# Designing a nanobody against a DUF3194 domain-containing protein

The target is a DUF3194 domain-containing protein from the TACK group.

Target sequence: METVEDIGLPELTSEQIEELCSVAEEAARKHVLSKVSPKRIESLNISVETEGTKPVTITVDVEVSLSPIMKNFNVEKLADEAVKEAFSSVEKYLRELKCQSEK

Starting nanobody, numbered sequentially rather than by an antibody scheme: QVQLVESGGGLVQAGGSLRLACIASGRTANIRVMAWFRQAPGKEREFVAAISSLGDSTYYGESVKGRFTISRDNAKNTVYLQMNRLKPEDTAVYFCAAGNFILGDYSSPEEYPFWGQGTQVTVSS

Backbone model:
């Protein structure tokens, strides 16, 4: 069976997985706050879950509740964007990790 | 959840071309990898191609390398498989799969939680 791996990195350490989760959460939160004022946010819940070590399954869930004054704002789109930003930051972290290991 | 719907299958003469599409809908933001697998009667499911979000990297099974091209249209949440120079041994049901993993074996069907219903491709003589 031919094995096809995502980025060619070795198995991540527990510390690297924790940092990766922190990177994802921070990026998702930053994105939401860049689009809406904290005063308009009634709740913001960001969950980053991981499973396994190779592969590592990462699930990012963003739940946002906004003030009623924001009634025409697309909350679902904002949450989806935040998840995508989280994964963009995860991918950047992995690229930087690969670069460090090659030096 | 994520729903995957394949289209574009059909009957084609050997040497011909066919383009498959897979449309993803639902909670797609966590999808990191989309792939094509195929299964001929009496055989195990075979890896065909995968495309990851990491740099839009593409991966191919040895039996299709150089003939098939996987591509993505993010605006439509659609992944395509362009199949050229088709052979009778390419006859199979083609399945779209999606996963939310990194550092994984793209060729391993066990790592994909989401699957389409499949589309039949038949290559004659």
């Amino acid at each position: 069976m031919e094995t096809v791996e995502d980025i060619g990195l070795p198995e991540l350490t527990s510390e690297q997985i924790e940092e990766l989760c922190s990177v994802a959460e921070e990026a998702a939160r930053k994105h939401v706050l860049s689009k809406v004022s904290p005063k308009r946010i009634e709740s913001l819940n960001i969950s980053v879950e991981t499973e396994g070590t190779k592969p590592v399954t990462i699930t990012v869930d963003v739940e946002v509740s906004l003030s009623p004054i924001m009634k025409n704002f697309n909350v679902e789109k904002l949450a989806d964007e935040a998840v995508k930003e989280a994964f963009s930051s995860v991918e950047k972290y992995l690229r930087e990790l690969k670069c460090q290991s090659e030096k | 959840q994520v729903q995957l719907v394949e289209s574009g299958g059909g009957l084609v003469q050997a040497g011909g071309s066919l383009r498959l599409a897979c449309i993803a809908s639902g909670r797609t933001a966590n999808i990191r990898v989309m792939a094509w697998f195929r299964q001929a009667p009496g055989k195990e499911r075979e890896f065909v191609a995968a495309i990851s979000s990491l740099g839009d990297s593409t991966y191919y099974g040895e039996s299709v390398k150089g003939r098939f091209t996987i591509s993505r249209d993010n605006a439509k949440n659609t992944v395509y498989l362009q199949m050229n120079r088709l052979k009778p041994e390419d006859t199979a049901v083609y399945f779209c799969a999606a996963g939310n993993f990194i550092l994984g074996d793209y060729s391993s069907p066990e790592e994909y939680p989401f699957w389409g219903q499949g589309t039949q491709v038949t290559v004659s003589s």

All structures and binding effects described here are predicted by computation, not measured in a laboratory.

## R32I

Problem: The starting nanobody is the first template, meaning the best design so far. What does R32I in CDR1 do to it?

Solution: The edit is expected to enhance affinity greatly, and this variant becomes the template. Arg32 rests against the target's helical Phe87 and forms a salt bridge with its Glu91. Isoleucine keeps only the Phe87 contact, which suggests that a compact nonpolar group suits this spot better than a charge. Neighbours also adjust: the binder's Gly55 backbone replaces Ser53 in hydrogen bonding to Glu91, and its Asn100 gains a hydrogen bond to the target's Ile58 backbone.

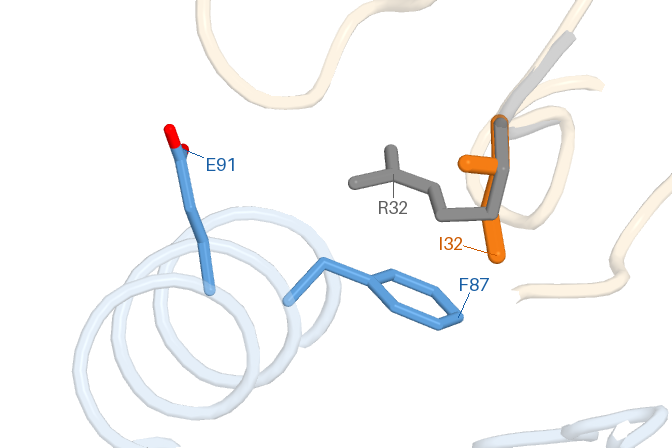
R32I beside target Phe87 and Glu91, with the old side chain gray, the new one orange and target residues blue. Dashes in these pictures mark polar contacts in a single prediction; the discussion ignores those that don't recur across predictions.

## L54F and F101I

Problem: How does the template respond to L54F in CDR2 with F101I in CDR3?

Solution: The variant is a better predicted binder, and both edits carry forward. Leu54 touches only target Glu91, whereas phenylalanine also reaches Phe87, Val90 and Leu94, a hydrophobic helix face suited to a broad ring. Position 101 lies against target Pro55 before and after. The binder's Leu103 also gains backbone hydrogen bonding with target Val56. The ring is a plausible source of the gain, but this variant cannot separate the edits.

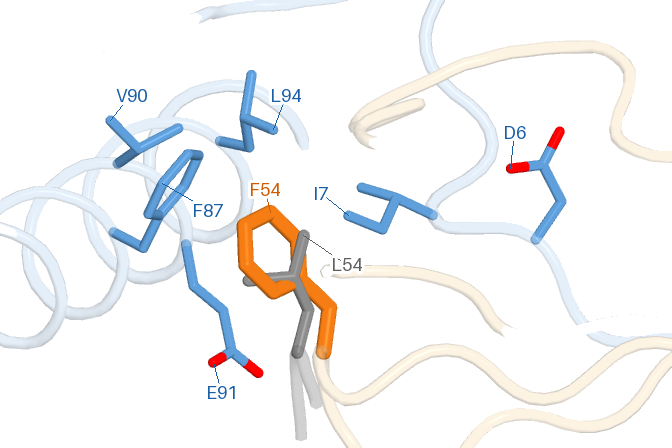
L54F with target Phe87, Val90, Glu91 and Leu94.

## N30S and I101Y

Problem: What follows from pairing N30S in CDR1 with I101Y in CDR3?

Solution: This variant ranks far lower, and the template stands. Asn30 normally hydrogen bonds to the backbone of target Val60 and touches Thr59 and Phe87, while Ile101 meets Pro55. Serine may be too short or tyrosine too bulky, but no reliable binding pose emerges to show which.

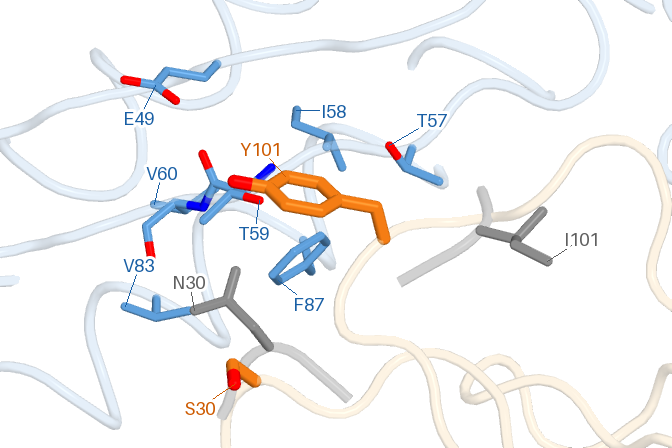
N30S and I101Y laid onto the earlier design's pose, near target Thr57, Thr59, Val60 and Phe87.

## I101T and G104W

Problem: How do the CDR3 edits I101T and G104W fare together?

Solution: They are expected to reduce affinity sharply and are dropped. In the template, Ile101 contacts target Pro55, and Gly104 just grazes Lys54 and Pro55. The variant's placement is uncertain. Threonine offers less nonpolar surface, and tryptophan could crowd or stiffen the loop, so either might be responsible.

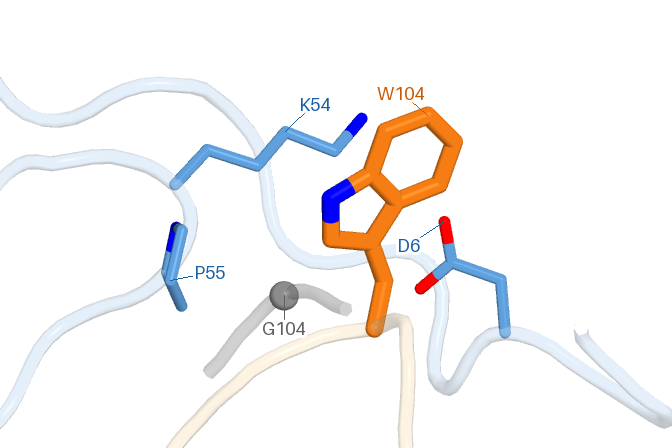
G104W with target Asp6, Lys54 and Pro55.

## G55Q

Problem: What is the effect of G55Q in CDR2?

Solution: Predicted affinity is essentially unchanged, so the template keeps its glycine. Glutamine preserves the backbone hydrogen bond to target Glu91, adds another through its side chain and leans on Arg95. These additions bring no clear benefit, perhaps because such polar groups are equally well satisfied by water.

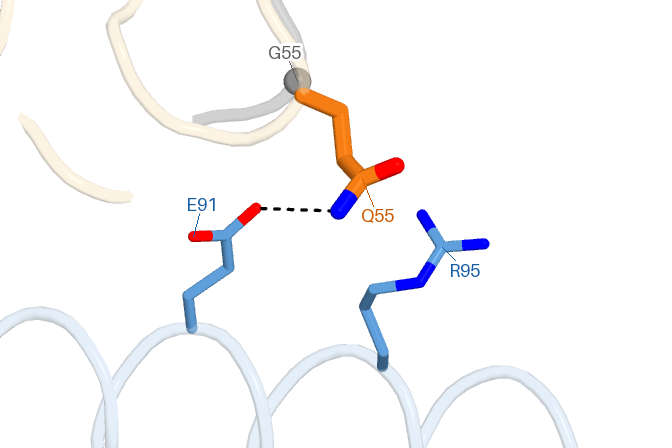
G55Q with target Glu91 and Arg95.

## G55Q and I102V

Problem: What happens when G55Q is combined with I102V in CDR3?

Solution: The pair ranks higher and becomes the new template. Ile102 touches target Leu20, Val56, Ile58 and Leu94. The smaller valine trades Leu20 for Phe87 and retains the backbone hydrogen bonding with Val56. Gln55 again meets target Glu91 through its backbone and rests on Arg95, and the binder's Ala29 gains contact with target Lys84. Since G55Q alone is neutral, valine probably supplies the gain, perhaps by fitting more snugly between strand and helix.

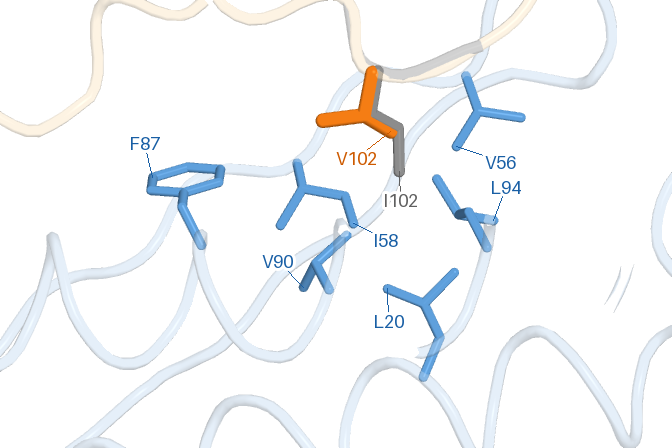
I102V among target Leu20, Val56, Ile58, Phe87, Val90 and Leu94.

## I101Y and E111Y

Problem: Where do I101Y and E111Y, both in CDR3, leave the design?

Solution: It becomes a much poorer predicted binder, and neither edit is kept. Both original residues touch target Pro55. Tyr111 stays there, but Tyr101 shifts to Thr57, and the binder's Phe54 loses target Val90 and Leu94. The added bulk may disturb how the nanobody sits. Both variants containing Tyr101 fare badly, though neither isolates it.

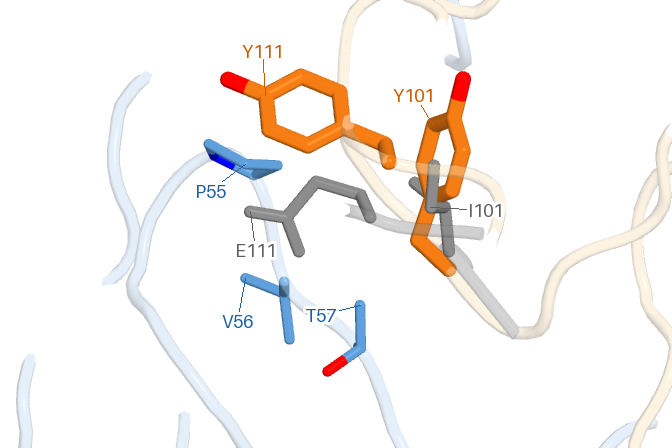
I101Y and E111Y with target Pro55, Val56 and Thr57.

## N100Y and G104A

Problem: How does CDR3 take N100Y together with G104A?

Solution: A large drop in affinity is predicted, so the template remains. Asn100 pairs its backbone with the target's strand at Ile58, and its side chain hydrogen bonds to that backbone and to Thr59. Gly104 only skims target Glu5, Asp6 and Pro55. No dependable pose is found for the variant. Tyrosine probably cannot reproduce the short amide's bonds, although the loop may also need glycine's flexibility.

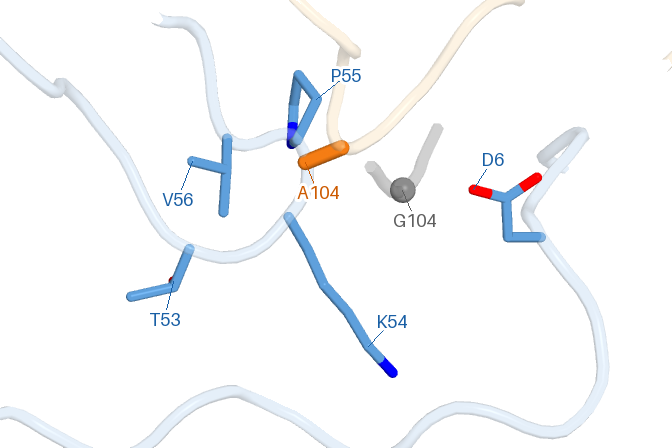
G104A laid onto the earlier design's pose, near target Asp6, Lys54 and Pro55.

## E111L

Problem: What does E111L in CDR3 do?

Solution: The variant ranks about level with the template and is not adopted. Leucine lies against target Pro55 just as glutamate does, so the charge appears unnecessary. A few contacts lapse elsewhere, including binder Phe54 with target Leu94 and binder Ile101 with Pro55, at no evident net cost.

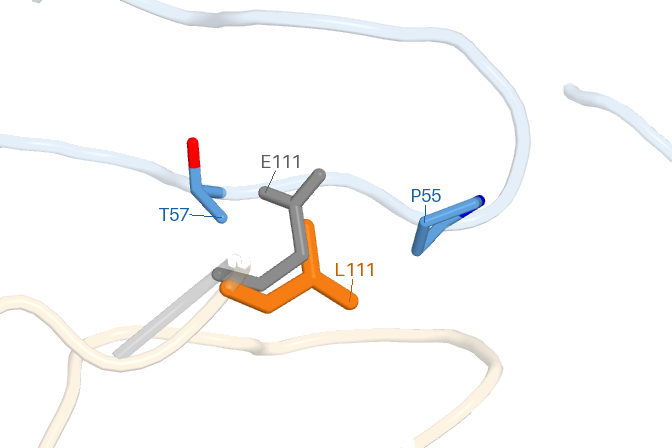
E111L with target Pro55 and Thr57.

## F54I

Problem: How does F54I in CDR2 compare with the template?

Solution: It is expected to reduce affinity, and phenylalanine stays. Isoleucine still touches target Phe87 and Glu91 but no longer reaches Val90 or Leu94. The binder's Gln55 also loses its backbone bond to Glu91. Hydrophobic character alone seems insufficient without the ring's reach across the helix.

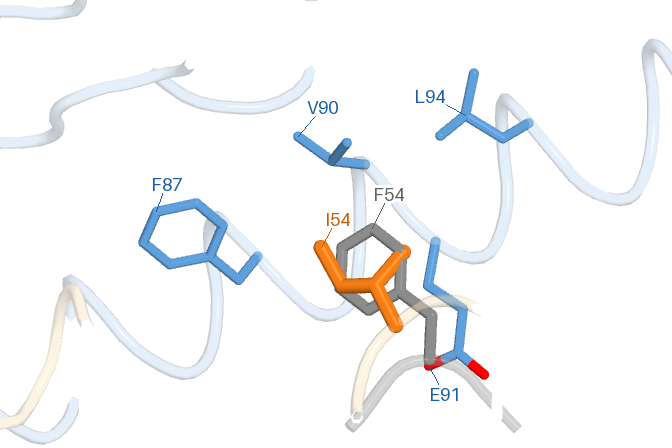
F54I with target Phe87, Val90, Glu91 and Leu94.

## Y59N

Problem: What comes of Y59N in CDR2?

Solution: The ranking hardly moves, and the template is retained. Tyr59 lies against Val4 and Asp6 in the target's N-terminal loop, while asparagine merely brushes Val4. Packing at this spot apparently contributes little.

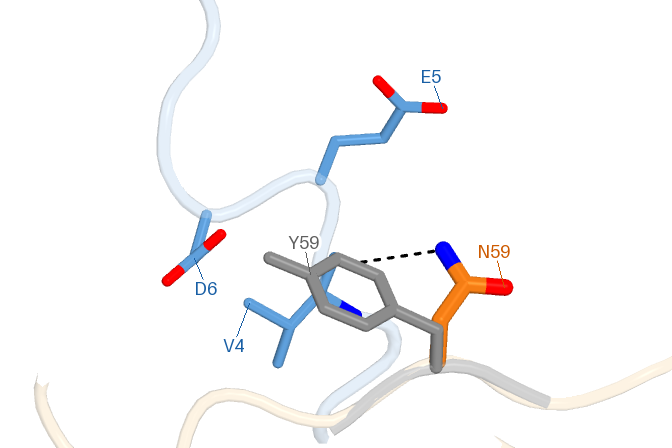
Y59N with target Val4, Glu5 and Asp6.

## N30Q and N100G

Problem: What results from N30Q in CDR1 alongside N100G in CDR3?

Solution: The result is a far poorer predicted binder, which is set aside. Gln30 keeps the hydrogen bond to the target's Val60 backbone but loses Phe87. Gly100 keeps the backbone pairing with target Ile58 but has no side chain to bond with Ile58 or Thr59. The binder's Phe54 also loses Phe87. Backbone pairing alone seems inadequate, though the cost cannot be divided between the edits.

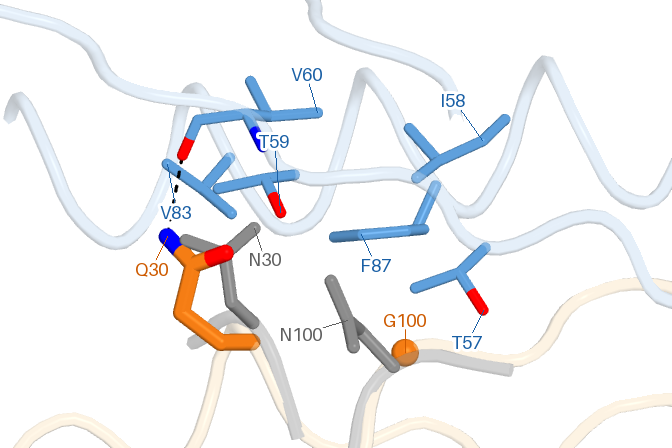
N30Q and N100G with target Ile58, Thr59, Val60 and Phe87.

## F54N

Problem: How does the design fare with F54N in CDR2?

Solution: It ranks far lower, so Phe54 remains. Asparagine contacts only target Glu91, giving up Phe87, Val90 and Leu94, and the binder's Gln55 again loses its backbone bond. The order of phenylalanine, then isoleucine, then asparagine suggests that this position is valued for the hydrophobic surface it covers.

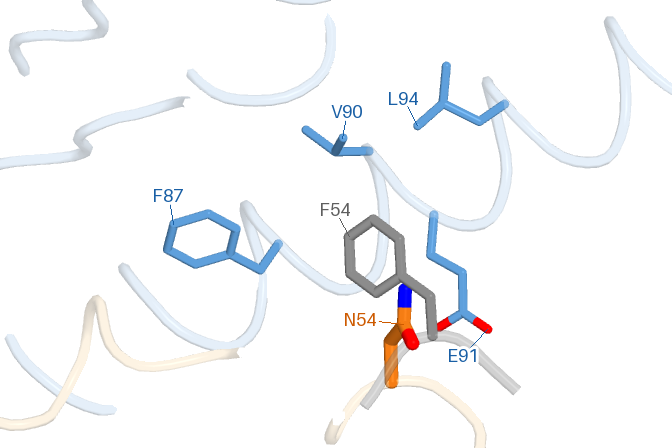
F54N with target Phe87, Val90, Glu91 and Leu94.

## S53Y and V102F

Problem: What do S53Y in CDR2 and V102F in CDR3 do together?

Solution: These edits are expected to reduce affinity severely and are discarded. Ser53 is in marginal contact with target Glu91, and tyrosine finds no stable partner. Phe102 keeps valine's contacts and adds target Val90, but the binder's Phe54 loses that same residue, and its Asn100 stops packing against target Ile58. The ring at 102 may be displacing its neighbours, although Tyr53 could also be responsible.

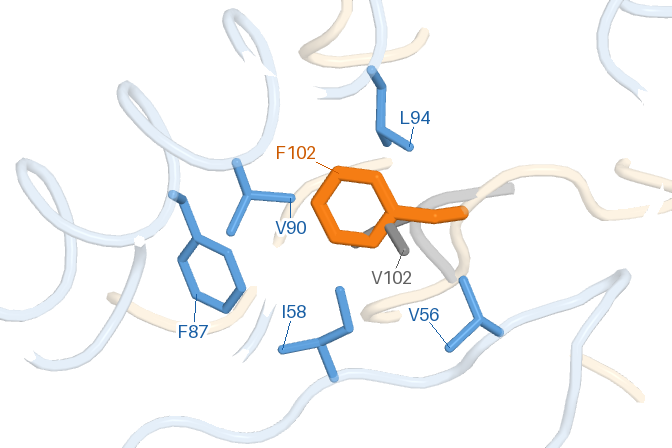
V102F among target Val56, Ile58, Phe87, Val90 and Leu94.

## I32V and L103I

Problem: What is the effect of I32V in CDR1 with L103I in CDR3?

Solution: Predicted binding is about the same, and the template is unchanged. Val32 touches target Phe87 as isoleucine does. Ile103 keeps leucine's packing with target Leu9, Leu12 and Val56 and its backbone bonding to Val56, and adds Leu94. Both sites seem to tolerate similar branched side chains, unless opposing effects cancel.

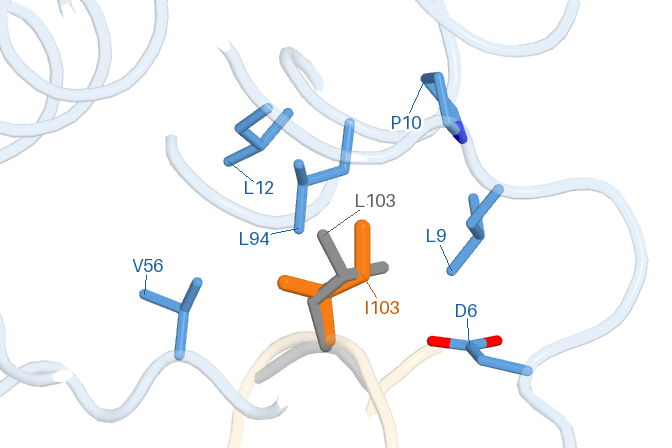
L103I with target Leu9, Leu12, Val56 and Leu94.

## R27H and N30I

Problem: How does CDR1 respond to R27H and N30I?

Solution: The variant falls far down the ranking and is not kept. In the template, Arg27 forms salt bridges with the target's helical Glu76 and Asp80, and Asn30 bonds to its Val60 backbone. The variant cannot be placed with confidence. Histidine is shorter and mostly uncharged, and isoleucine's side chain cannot hydrogen bond, so either edit could remove a polar anchor.

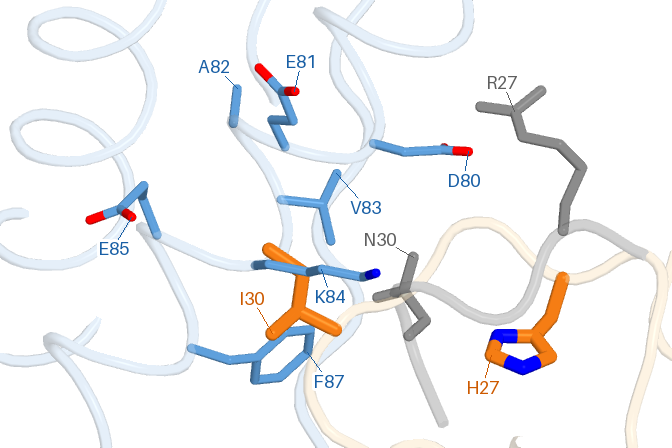
N30I and R27H laid onto the earlier design's pose, near target Asp80, Val83, Lys84 and Phe87.

## I101V

Problem: What does I101V in CDR3 do?

Solution: Valine makes a poorer predicted binder, so isoleucine stays. The side chain's contact moves from target Pro55 to Thr57, and the binder's Phe54 loses target Phe87. Isoleucine's extra carbon may help it reach the proline and keep the loop seated.

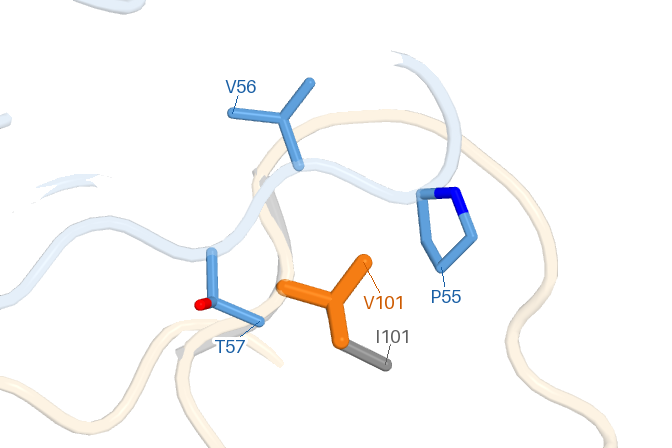
I101V with target Pro55, Val56 and Thr57.

## The final design

The best design overall is the template formed by G55Q and I102V, which also carries R32I, L54F and F101I. It ranks far above the starting nanobody, and its interface is predicted with confidence.

Final sequence: QVQLVESGGGLVQAGGSLRLACIASGRTANIIVMAWFRQAPGKEREFVAAISSFQDSTYYGESVKGRFTISRDNAKNTVYLQMNRLKPEDTAVYFCAAGNIVLGDYSSPEEYPFWGQGTQVTVSS

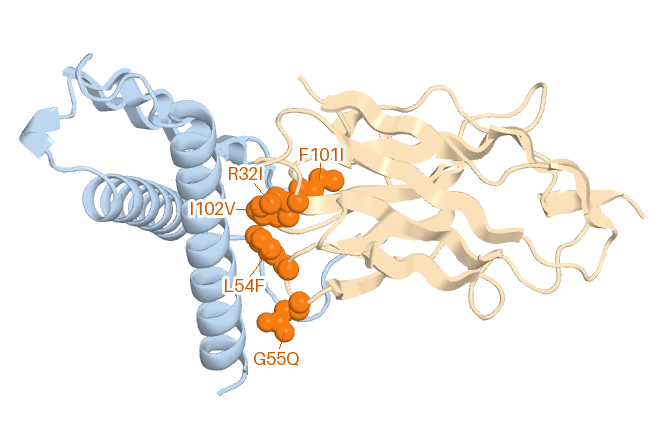
The whole final complex, with the target pale blue, the binder pale orange and side chains that differ from the start as orange spheres.

## What this target wants from a binder

The predictions favor nonpolar coverage of the target's helix face at Phe87, Val90 and Leu94 and the neighbouring Val56 and Ile58. On the binder, that means an aromatic ring at 54, a branched aliphatic residue rather than arginine at 32, a compact valine at 102, and leucine or isoleucine at 103. Isoleucine at 101 suits target Pro55.

They also favor keeping CDR3's backbone pairing with target Val56 and Ile58, the binder's Asn30 and Asn100 along the target strand, and its Arg27 beside target Glu76 and Asp80. Evidence for these side chains, and for Gly104, comes only from paired edits. Binder positions 55, 59 and 111 look more permissive.

The models argue against smaller or polar residues at 54 and against valine at 101. Less certainly, they disfavor adding aromatic bulk across positions 100 to 104, where a close fit appears to matter more than extra contact.